Substitutions in a minibinder against a DUF488 domain-containing protein

The starting design was a helical minibinder of 94 residues, set against a loop-rich surface of a DUF488 domain-containing protein from Dictyobacteraceae. All structures and binding effects were computed rather than measured.

Target sequence: MQQPGKVYALGYANPMIDQKLHEAMTDPRCLLIDIRYRPISRWRPEWRKSTLQATWGTRYIHMQPLGNINYHTPELPIQLADPTECIKELAQLLQSGTSLVLLCACKNYDTCHRRTVVNLLNKAVPNLEVIQ

Starting binder sequence: MKKKSRKEKKKEFKSILKKVAKELKKEGDEEGYKLAKKIIKEDSKVFNKAFDIFYKLDLPEESNKIIILLIVKEAKNEDEFLKFVKELVIELQQ

Modelled complex:
């Protein structure tokens, strides 16, 4: 029985991001899923959507519906824009053995919407291996 | 494993700004050079506020250097420099 793919829940404010991303993407089947509502970066251009697309090609996918619409206002609850179809697609990829990097900007997993996305995926794919 | 102290990190931050100033002078960017030198003053309100932000962000030194270089090249003055440093914080809340 094939094992589901792994989820690497990474934020690029983490000082170890380059090492962790490189390690995850060494598996050529692993996809980079950008879950930012706005995949822009004025002052860290290496994390712009266009740069990531140039680097990773078809292995990079931006999923705006998994973005937190309240990212400007930390007092508001995390609210994913429209996650249902994206979660279904990612769950199918994981079940087929495809690993995923979930990429956002935040350093801290416990306060980031990437935890919300991981929780939704874990409901769809039980016993999911999550690496932070 | 012993973490660098806040005092040591502040010296590193100042060293980064000195490296940015040197780079701007080498490139012939006189306005960027003047701004970087003005920020470097240790009693500068802008220096201390920017340091507090970068200290909390705890990004690698080379990342800080690249970010600060980009901001200094675009900022017109110390107030705008600090505005752009604060914009980085908002970005990193995604």
């Amino acid at each position: 029985m094939q094992q589901p793919g792994k989820v690497y829940a990474l934020g690029y404010a983490n000082p170890m991001i380059d090492q962790k991303l490189h390690e995850a993407m060494t598996d050529p089947r692993c996809l980079l899923i950008d879950i930012r509502y706005r995949p822009i970066s004025r002052w860290r251009p290496e994390w712009r959507k266009s740069t990531l697309q140039a680097t990773w090609g078809t292995r990079y996918i931006h999923m705006q519906p998994l973005g937190n619409i309240n990212y400007h206002t930390p007092e508001l609850p995390i609210q994913l824009a429209d996650p249902t179809e994206c979660i279904k697609e990612l769950a199918q990829l994981l079940q087929s053995g495809t690993s995923l990097v979930l990429l956002c900007a935040c350093k801290n997993y416990d306060t980031c919407h990437r935890r919300t996305v991981v929780n939704l995926l874990n409901k769809a794919v039980p016993n999911l291996e999550v690496i932070q | 494993m012993k973490k660098k102290s806040r005092k040591e990190k502040k010296k590193e931050f100042k060293s980064i700004l000195k490296k940015v100033a040197k780079e701007l002078k080498k490139e012939g960017d006189e306005e960027g050079y003047k701004l970087a030198k003005k920020i470097i003053k240790e009693d500068s309100k802008v220096f201390n506020k920017a340091f507090d932000i970068f200290y909390k962000l705890d990004l690698p030194e080379e990342s800080n250097k690249i970010i600060i270089l980009l901001i200094v090249k675009e900022a017109k003055n110390e107030d705008e420099f600090l505005k752009f440093v604060k914009e980085l914080v908002i970005e990193l809340q995604q």

The binder's fourth and fifth helices gathered around target Arg42, Trp43 and Arg44. The loop before the fourth helix met target Ala13, Pro15 and Lys107, while the binder's C-terminal end lay near target Arg36, Tyr71 and Ala105. Each mutant was made from the best binder so far, called the parent.

1. Leu70Phe and Leu92Ile replaced leucines that rested on target Trp43 and Pro45, and on target Tyr12 and Ala13, respectively. The predicted binding verdict was much worse. The mutant could not be placed reliably on the target, so its contacts were unknown. Both substitutions kept hydrophobic character, suggesting a problem of size or shape.

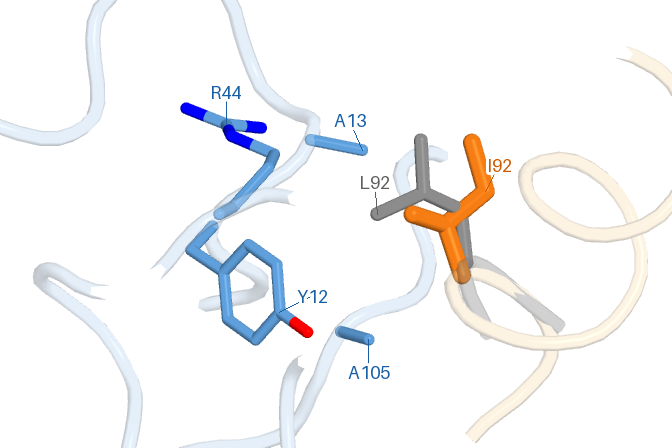
Leu92Ile with target Tyr12, Ala13, Arg44 and Ala105, showing the old side chain in gray, the new one in orange and target residues in blue. These views use one predicted model apiece and draw its polar contacts as dashes; a bond that most other predictions lack is treated as absent in the text.

2. Ile71Tyr and Leu92Met changed an isoleucine touching target Trp43 and the leucine against target Tyr12 and Ala13. The modeled complex suggested far looser binding than the parent's. Tyr71 lay against target Arg42, Met92 turned to target Trp43, and binder Leu59 also left target Ala13. Giving up the Tyr12 and Ala13 patch may have outweighed the hydrogen bonds gained elsewhere.

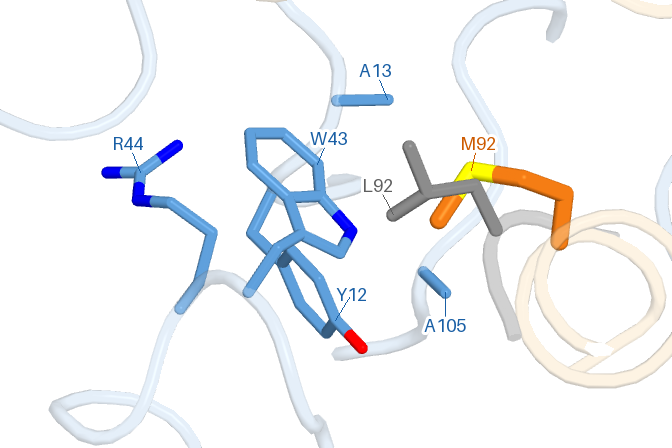
Leu92Met with target Tyr12, Ala13 and Trp43.

3. Ser63Trp and Gln94Tyr put rings at both positions. Ser63 had only grazed target Arg44, whereas Gln94 had touched target Arg36 and Tyr71 and hydrogen-bonded to the target backbone at Tyr37, Arg38 and Ala105. This variant was expected to bind worse. Trp63 reached target Ala13, Pro15, Ile17 and Arg44, but Tyr94 sat against target Pro74, and binder Asp58 lost its salt bridge to target Lys107. The added nonpolar contact apparently did not repay the lost polar bonds.

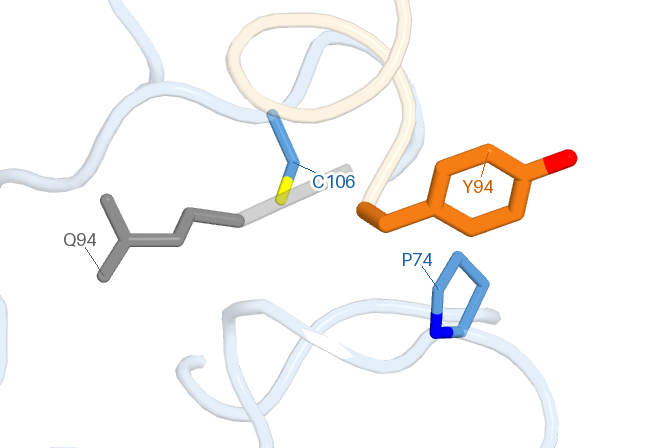
Gln94Tyr with target Pro74 and Cys106, the old binder overlaid on the new pose.

4. Ile67Gln and Ile71Trp replaced isoleucines that both touched target Trp43, with Ile67 also meeting target Arg44. The variant showed poorer predicted binding. Gln67 stayed against Trp43, but Trp71 only brushed target Arg42, and binder Leu70 came away from Trp43. Thinner hydrophobic cover around the target tryptophan was a plausible cause.

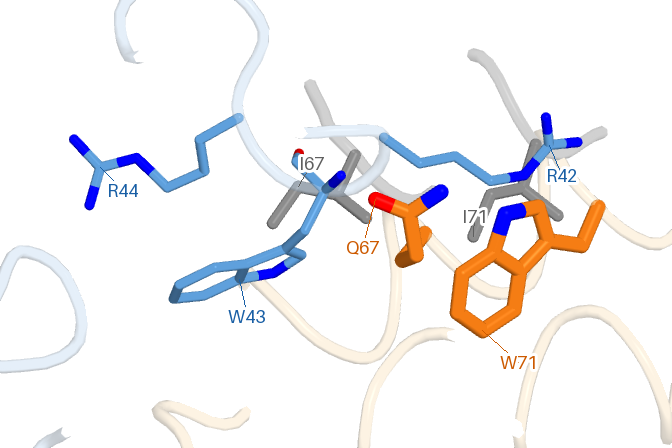
Ile67Gln and Ile71Trp with target Arg42, Trp43 and Arg44.

5. Phe84Ile and Gln93Asp removed a ring lying against target Arg42 and Trp43 and a glutamine hydrogen-bonded to the backbone of target Tyr71. As a result, much of the computed affinity was lost. No dependable placement emerged to explain this. Isoleucine offers less surface than phenylalanine, and a charged aspartate side chain cannot donate a hydrogen bond, so either change could have contributed.

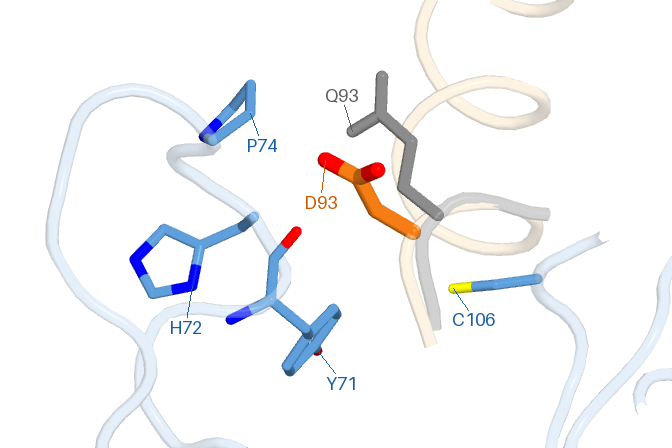
Gln93Asp with target Tyr71, His72 and Pro74.

6. Ile66Lys and Leu88Phe were made with the starting design still the parent. Ile66 had no lasting target contact, and Leu88 touched target Trp43 and Arg44. What the pair did to predicted binding was improve it, and this mutant became the parent. Lys66 stayed clear of the target, while Phe88 kept the leucine's partners. Binder Glu91 traded hydrogen bonds to target Tyr12 and Ser41 for bonding to the backbone of target Arg42. A ring may suit the flat tryptophan and arginine groups better than leucine, although neither substitution was tested alone.

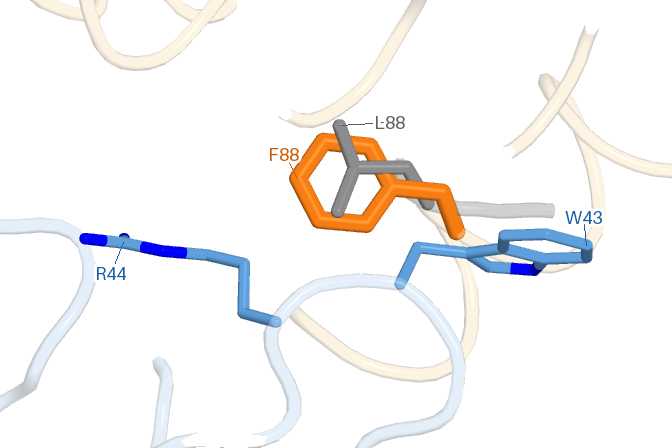
Leu88Phe with target Trp43 and Arg44.

7. Glu91Arg and Gln93Met changed residues bonded to the target backbone at Arg42 and Tyr71, respectively. Glu91 also lay against target Ser41, and Gln93 against target Pro74. The computed verdict was a large loss of binding. Arg91 reached instead to target Tyr71 and the Arg38 backbone, Met93 found no stable partner, and binder Ile90 left target Tyr71 and His72. A positive charge was probably a poor match for this arginine-rich loop, and methionine lacks glutamine's hydrogen-bonding amide.

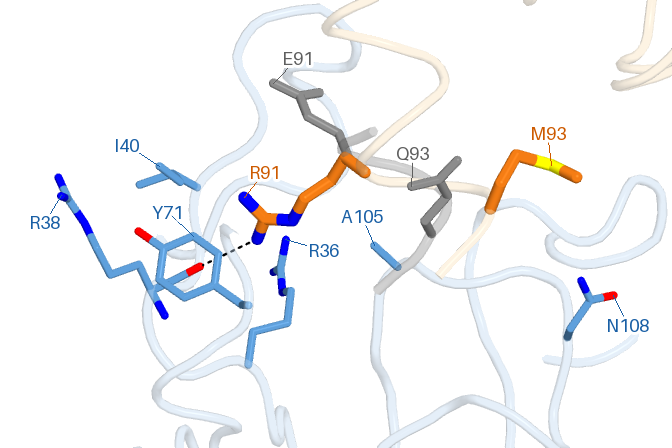
Glu91Arg and Gln93Met with target Arg36, Arg38, Ile40 and Tyr71, the old binder overlaid on the new pose.

8. Leu57Phe and Glu91Asp altered a leucine whose backbone bonded to target Lys107 and the glutamate beside target Ser41 and Arg42. The modeled complex pointed to much looser binding. Phe57 kept the backbone bond, but Asp91 made only glancing contact. The salt bridge from binder Asp58 to target Lys107 also disappeared. Aspartate preserved the charge, so its shorter reach was a likely problem, though Phe57 may have disturbed its neighbor.

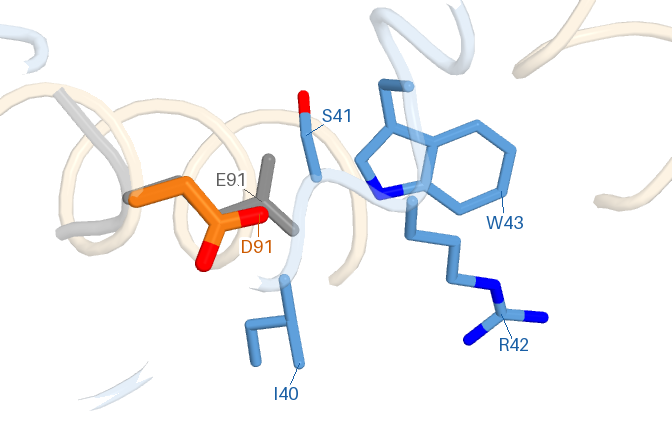
Glu91Asp with target Ile40, Ser41, Arg42 and Trp43.

9. Glu87Asp and Glu91Phe replaced glutamates that held target Arg42 by a salt bridge and by a hydrogen bond to its backbone, respectively. The variant was predicted to bind far worse. Asp87 touched target Trp43 and Phe91 lay against target Arg42 and Trp43, but neither polar link survived. Simple contact seemed a poor replacement for acidic groups long enough to engage the arginine.

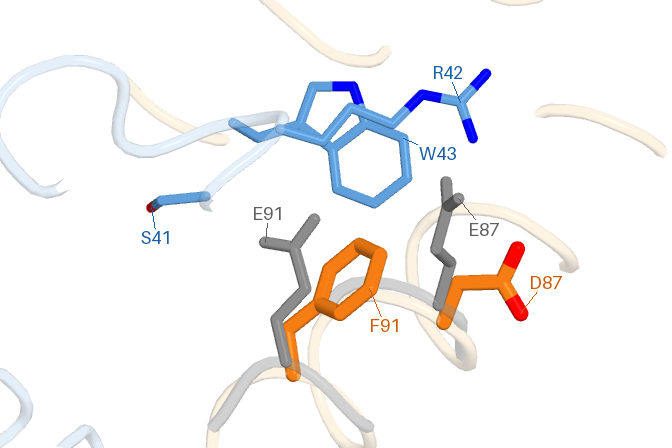
Glu91Phe and Glu87Asp with target Ser41, Arg42 and Trp43.

10. Ile40Val and Ile67Thr changed a binder residue with no persistent target contact and another that, in this parent, leaned on target Arg44. The variant showed better predicted binding and became the parent. Val40 remained off the interface, while Thr67 and binder Glu91 both gained hydrogen bonds to the backbone of target Trp43. A short hydroxyl side chain may fit that backbone in a way the longer glutamine of mutant 4 did not, but a contribution from Val40 could not be excluded.

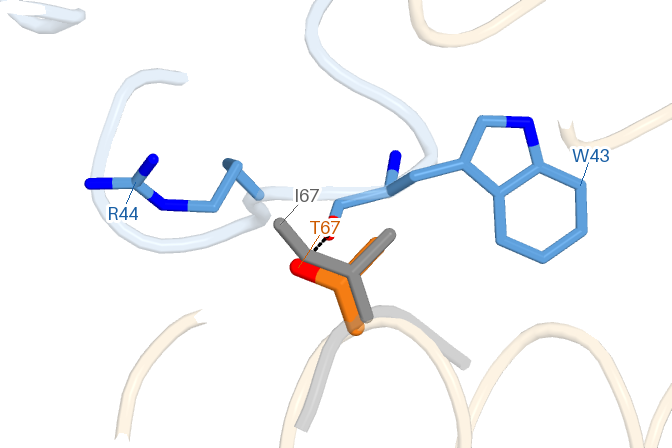
Ile67Thr with target Trp43 and Arg44.

11. Leu70Glu and Glu74Lys replaced the leucine on target Trp43 and Pro45 and a glutamate that touched Trp43 and paired with target Arg42. With these substitutions, predicted affinity fell sharply. Glu70 scarcely reached Trp43, Lys74 touched it without the salt bridge, and binder Thr67 lost its hydrogen bond. Charge at a hydrophobic patch and lysine near arginine were both plausible penalties.

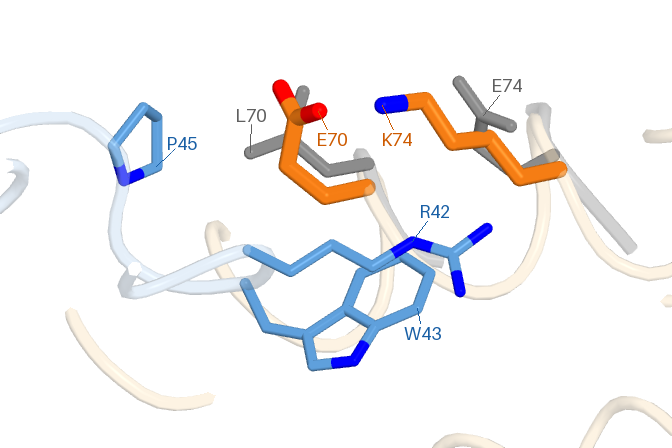
Glu74Lys and Leu70Glu with target Arg42, Trp43 and Pro45.

12. Lys19Glu and Lys49Glu reversed charges in the binder's first and third helices, where neither lysine had a regular target partner. What this did to modeled binding was essentially nothing, and the parent was kept. The glutamates also stayed off the target, presumably too distant to benefit from its basic residues.

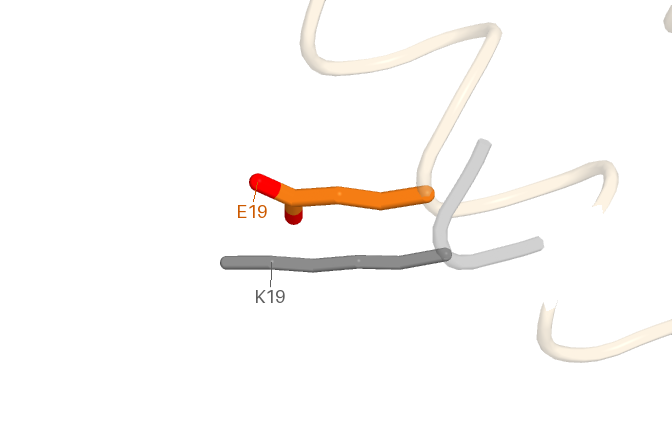
Lys19Glu, with no target residue near enough to be drawn.

13. Val46Thr and Glu61Val changed positions in the third and fourth helices, neither in sustained contact with the target. The predicted verdict was that binding worsened. The new residues did not engage the target either, yet binder Leu59, Leu70 and Gln93 lost their respective links to target Ala13, Pro45 and Tyr71. The effect was presumably indirect, and the contacts did not reveal its origin.

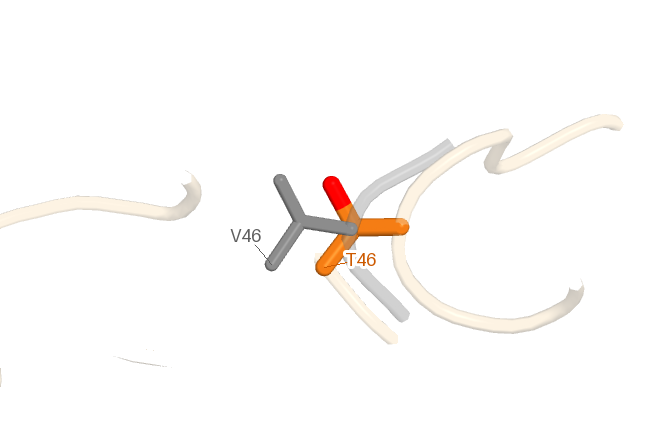
Val46Thr, with no target residue within drawing range.

14. Leu70Met and Ile90His replaced the leucine against target Trp43 and Pro45 and an isoleucine against target Tyr71 and His72. The modeled complex suggested a much weaker hold. Met70 kept the same partners, but His90 disengaged, binder Gln93 left target Tyr71 and Pro74, and binder Thr67 lost its bond to Trp43. Losing the hydrophobic residue at position 90 may have loosened the C-terminal end, though methionine could also have contributed.

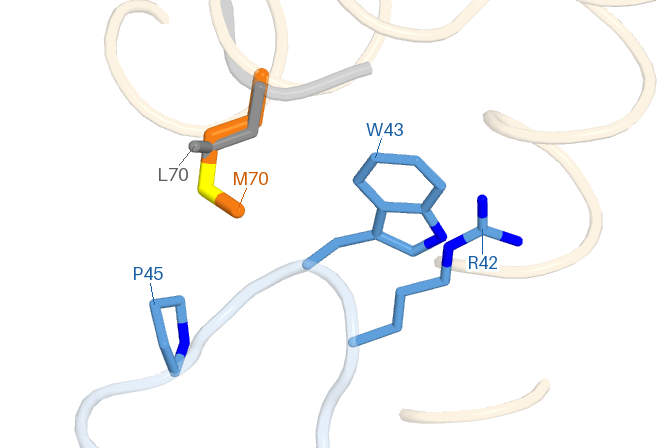
Leu70Met with target Arg42, Trp43 and Pro45.

15. Phe88Met and Glu91His exchanged the ring on target Trp43 and Arg44 and the glutamate bonded to the target backbone at Arg42 and Trp43. This variant was expected to bind far worse. Met88 retained only Trp43, and His91 rested on target Ile40 without those hydrogen bonds. As with arginine, aspartate and phenylalanine at position 91, the likely shortfall was the lack of glutamate's combined reach and charge.

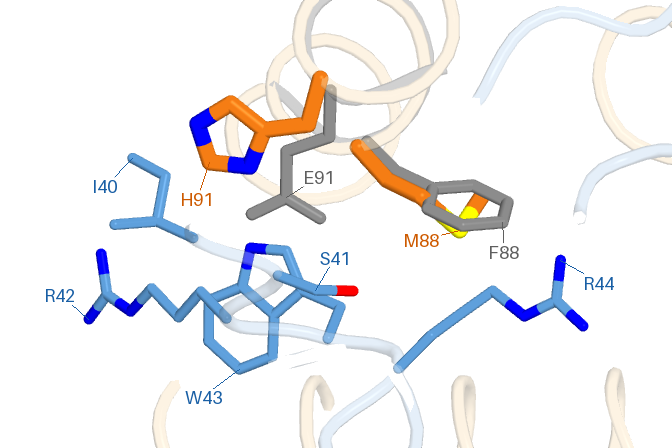
Glu91His and Phe88Met with target Ile40, Ser41, Arg42 and Trp43.

16. Leu70Val and Leu92Phe changed the leucine on target Trp43 and Pro45 and the leucine that touched target Tyr12 and shared a main-chain hydrogen bond with target Cys106. The variant showed much poorer predicted binding. Its position on the target was too uncertain to assign contacts. Together with mutants 1, 2 and 14, it hinted that hydrophobicity without leucine's shape was insufficient at one or both sites.

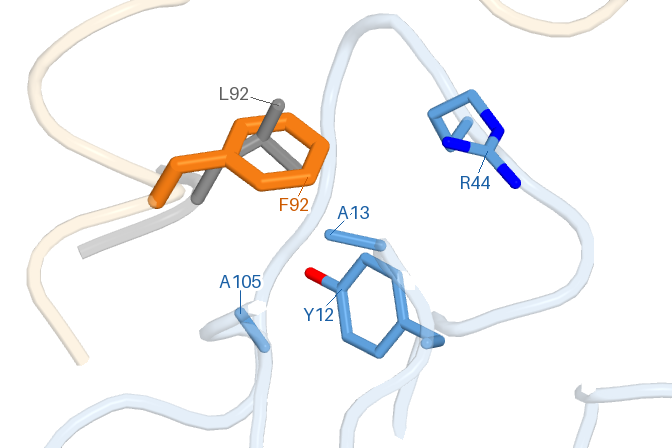
Leu92Phe with target Tyr12, Ala13, Arg44 and Ala105.

The best design overall was mutant 10, carrying Ile40Val, Ile66Lys, Ile67Thr and Leu88Phe. It was predicted to bind far better than the start, with a confidently modeled interface.

Final binder sequence: MKKKSRKEKKKEFKSILKKVAKELKKEGDEEGYKLAKKIVKEDSKVFNKAFDIFYKLDLPEESNKKTILLIVKEAKNEDEFLKFVKEFVIELQQ

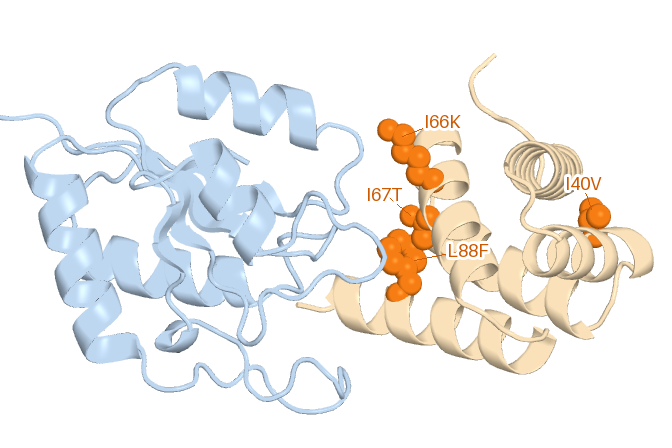
The whole final complex, with the target in pale blue, the binder in pale orange and side chains differing from the start as orange spheres.

The predictions favored a binder that surrounded target Trp43 with hydrophobic side chains (Leu70, Ile71, Phe84 and Phe88) and offered its backbone a small polar partner, Thr67. Target Arg42 was best served by glutamates, with binder positions 74 and 87 forming salt bridges and position 91 reaching the backbone. At the binder's C-terminal end, the models favored aliphatic Ile90 and Leu92 against target Tyr71 and Tyr12, respectively, followed by Gln93 and Gln94 hydrogen-bonded to the target backbone. Binder Asp58 paired with target Lys107.

The predictions disfavored mutants that shortened or reversed the interface glutamates, charged position 70, reshaped the leucines at 70 and 92, or put large rings at 71 and 94. Since every mutant carried two substitutions, these preferences for individual positions remained inferences.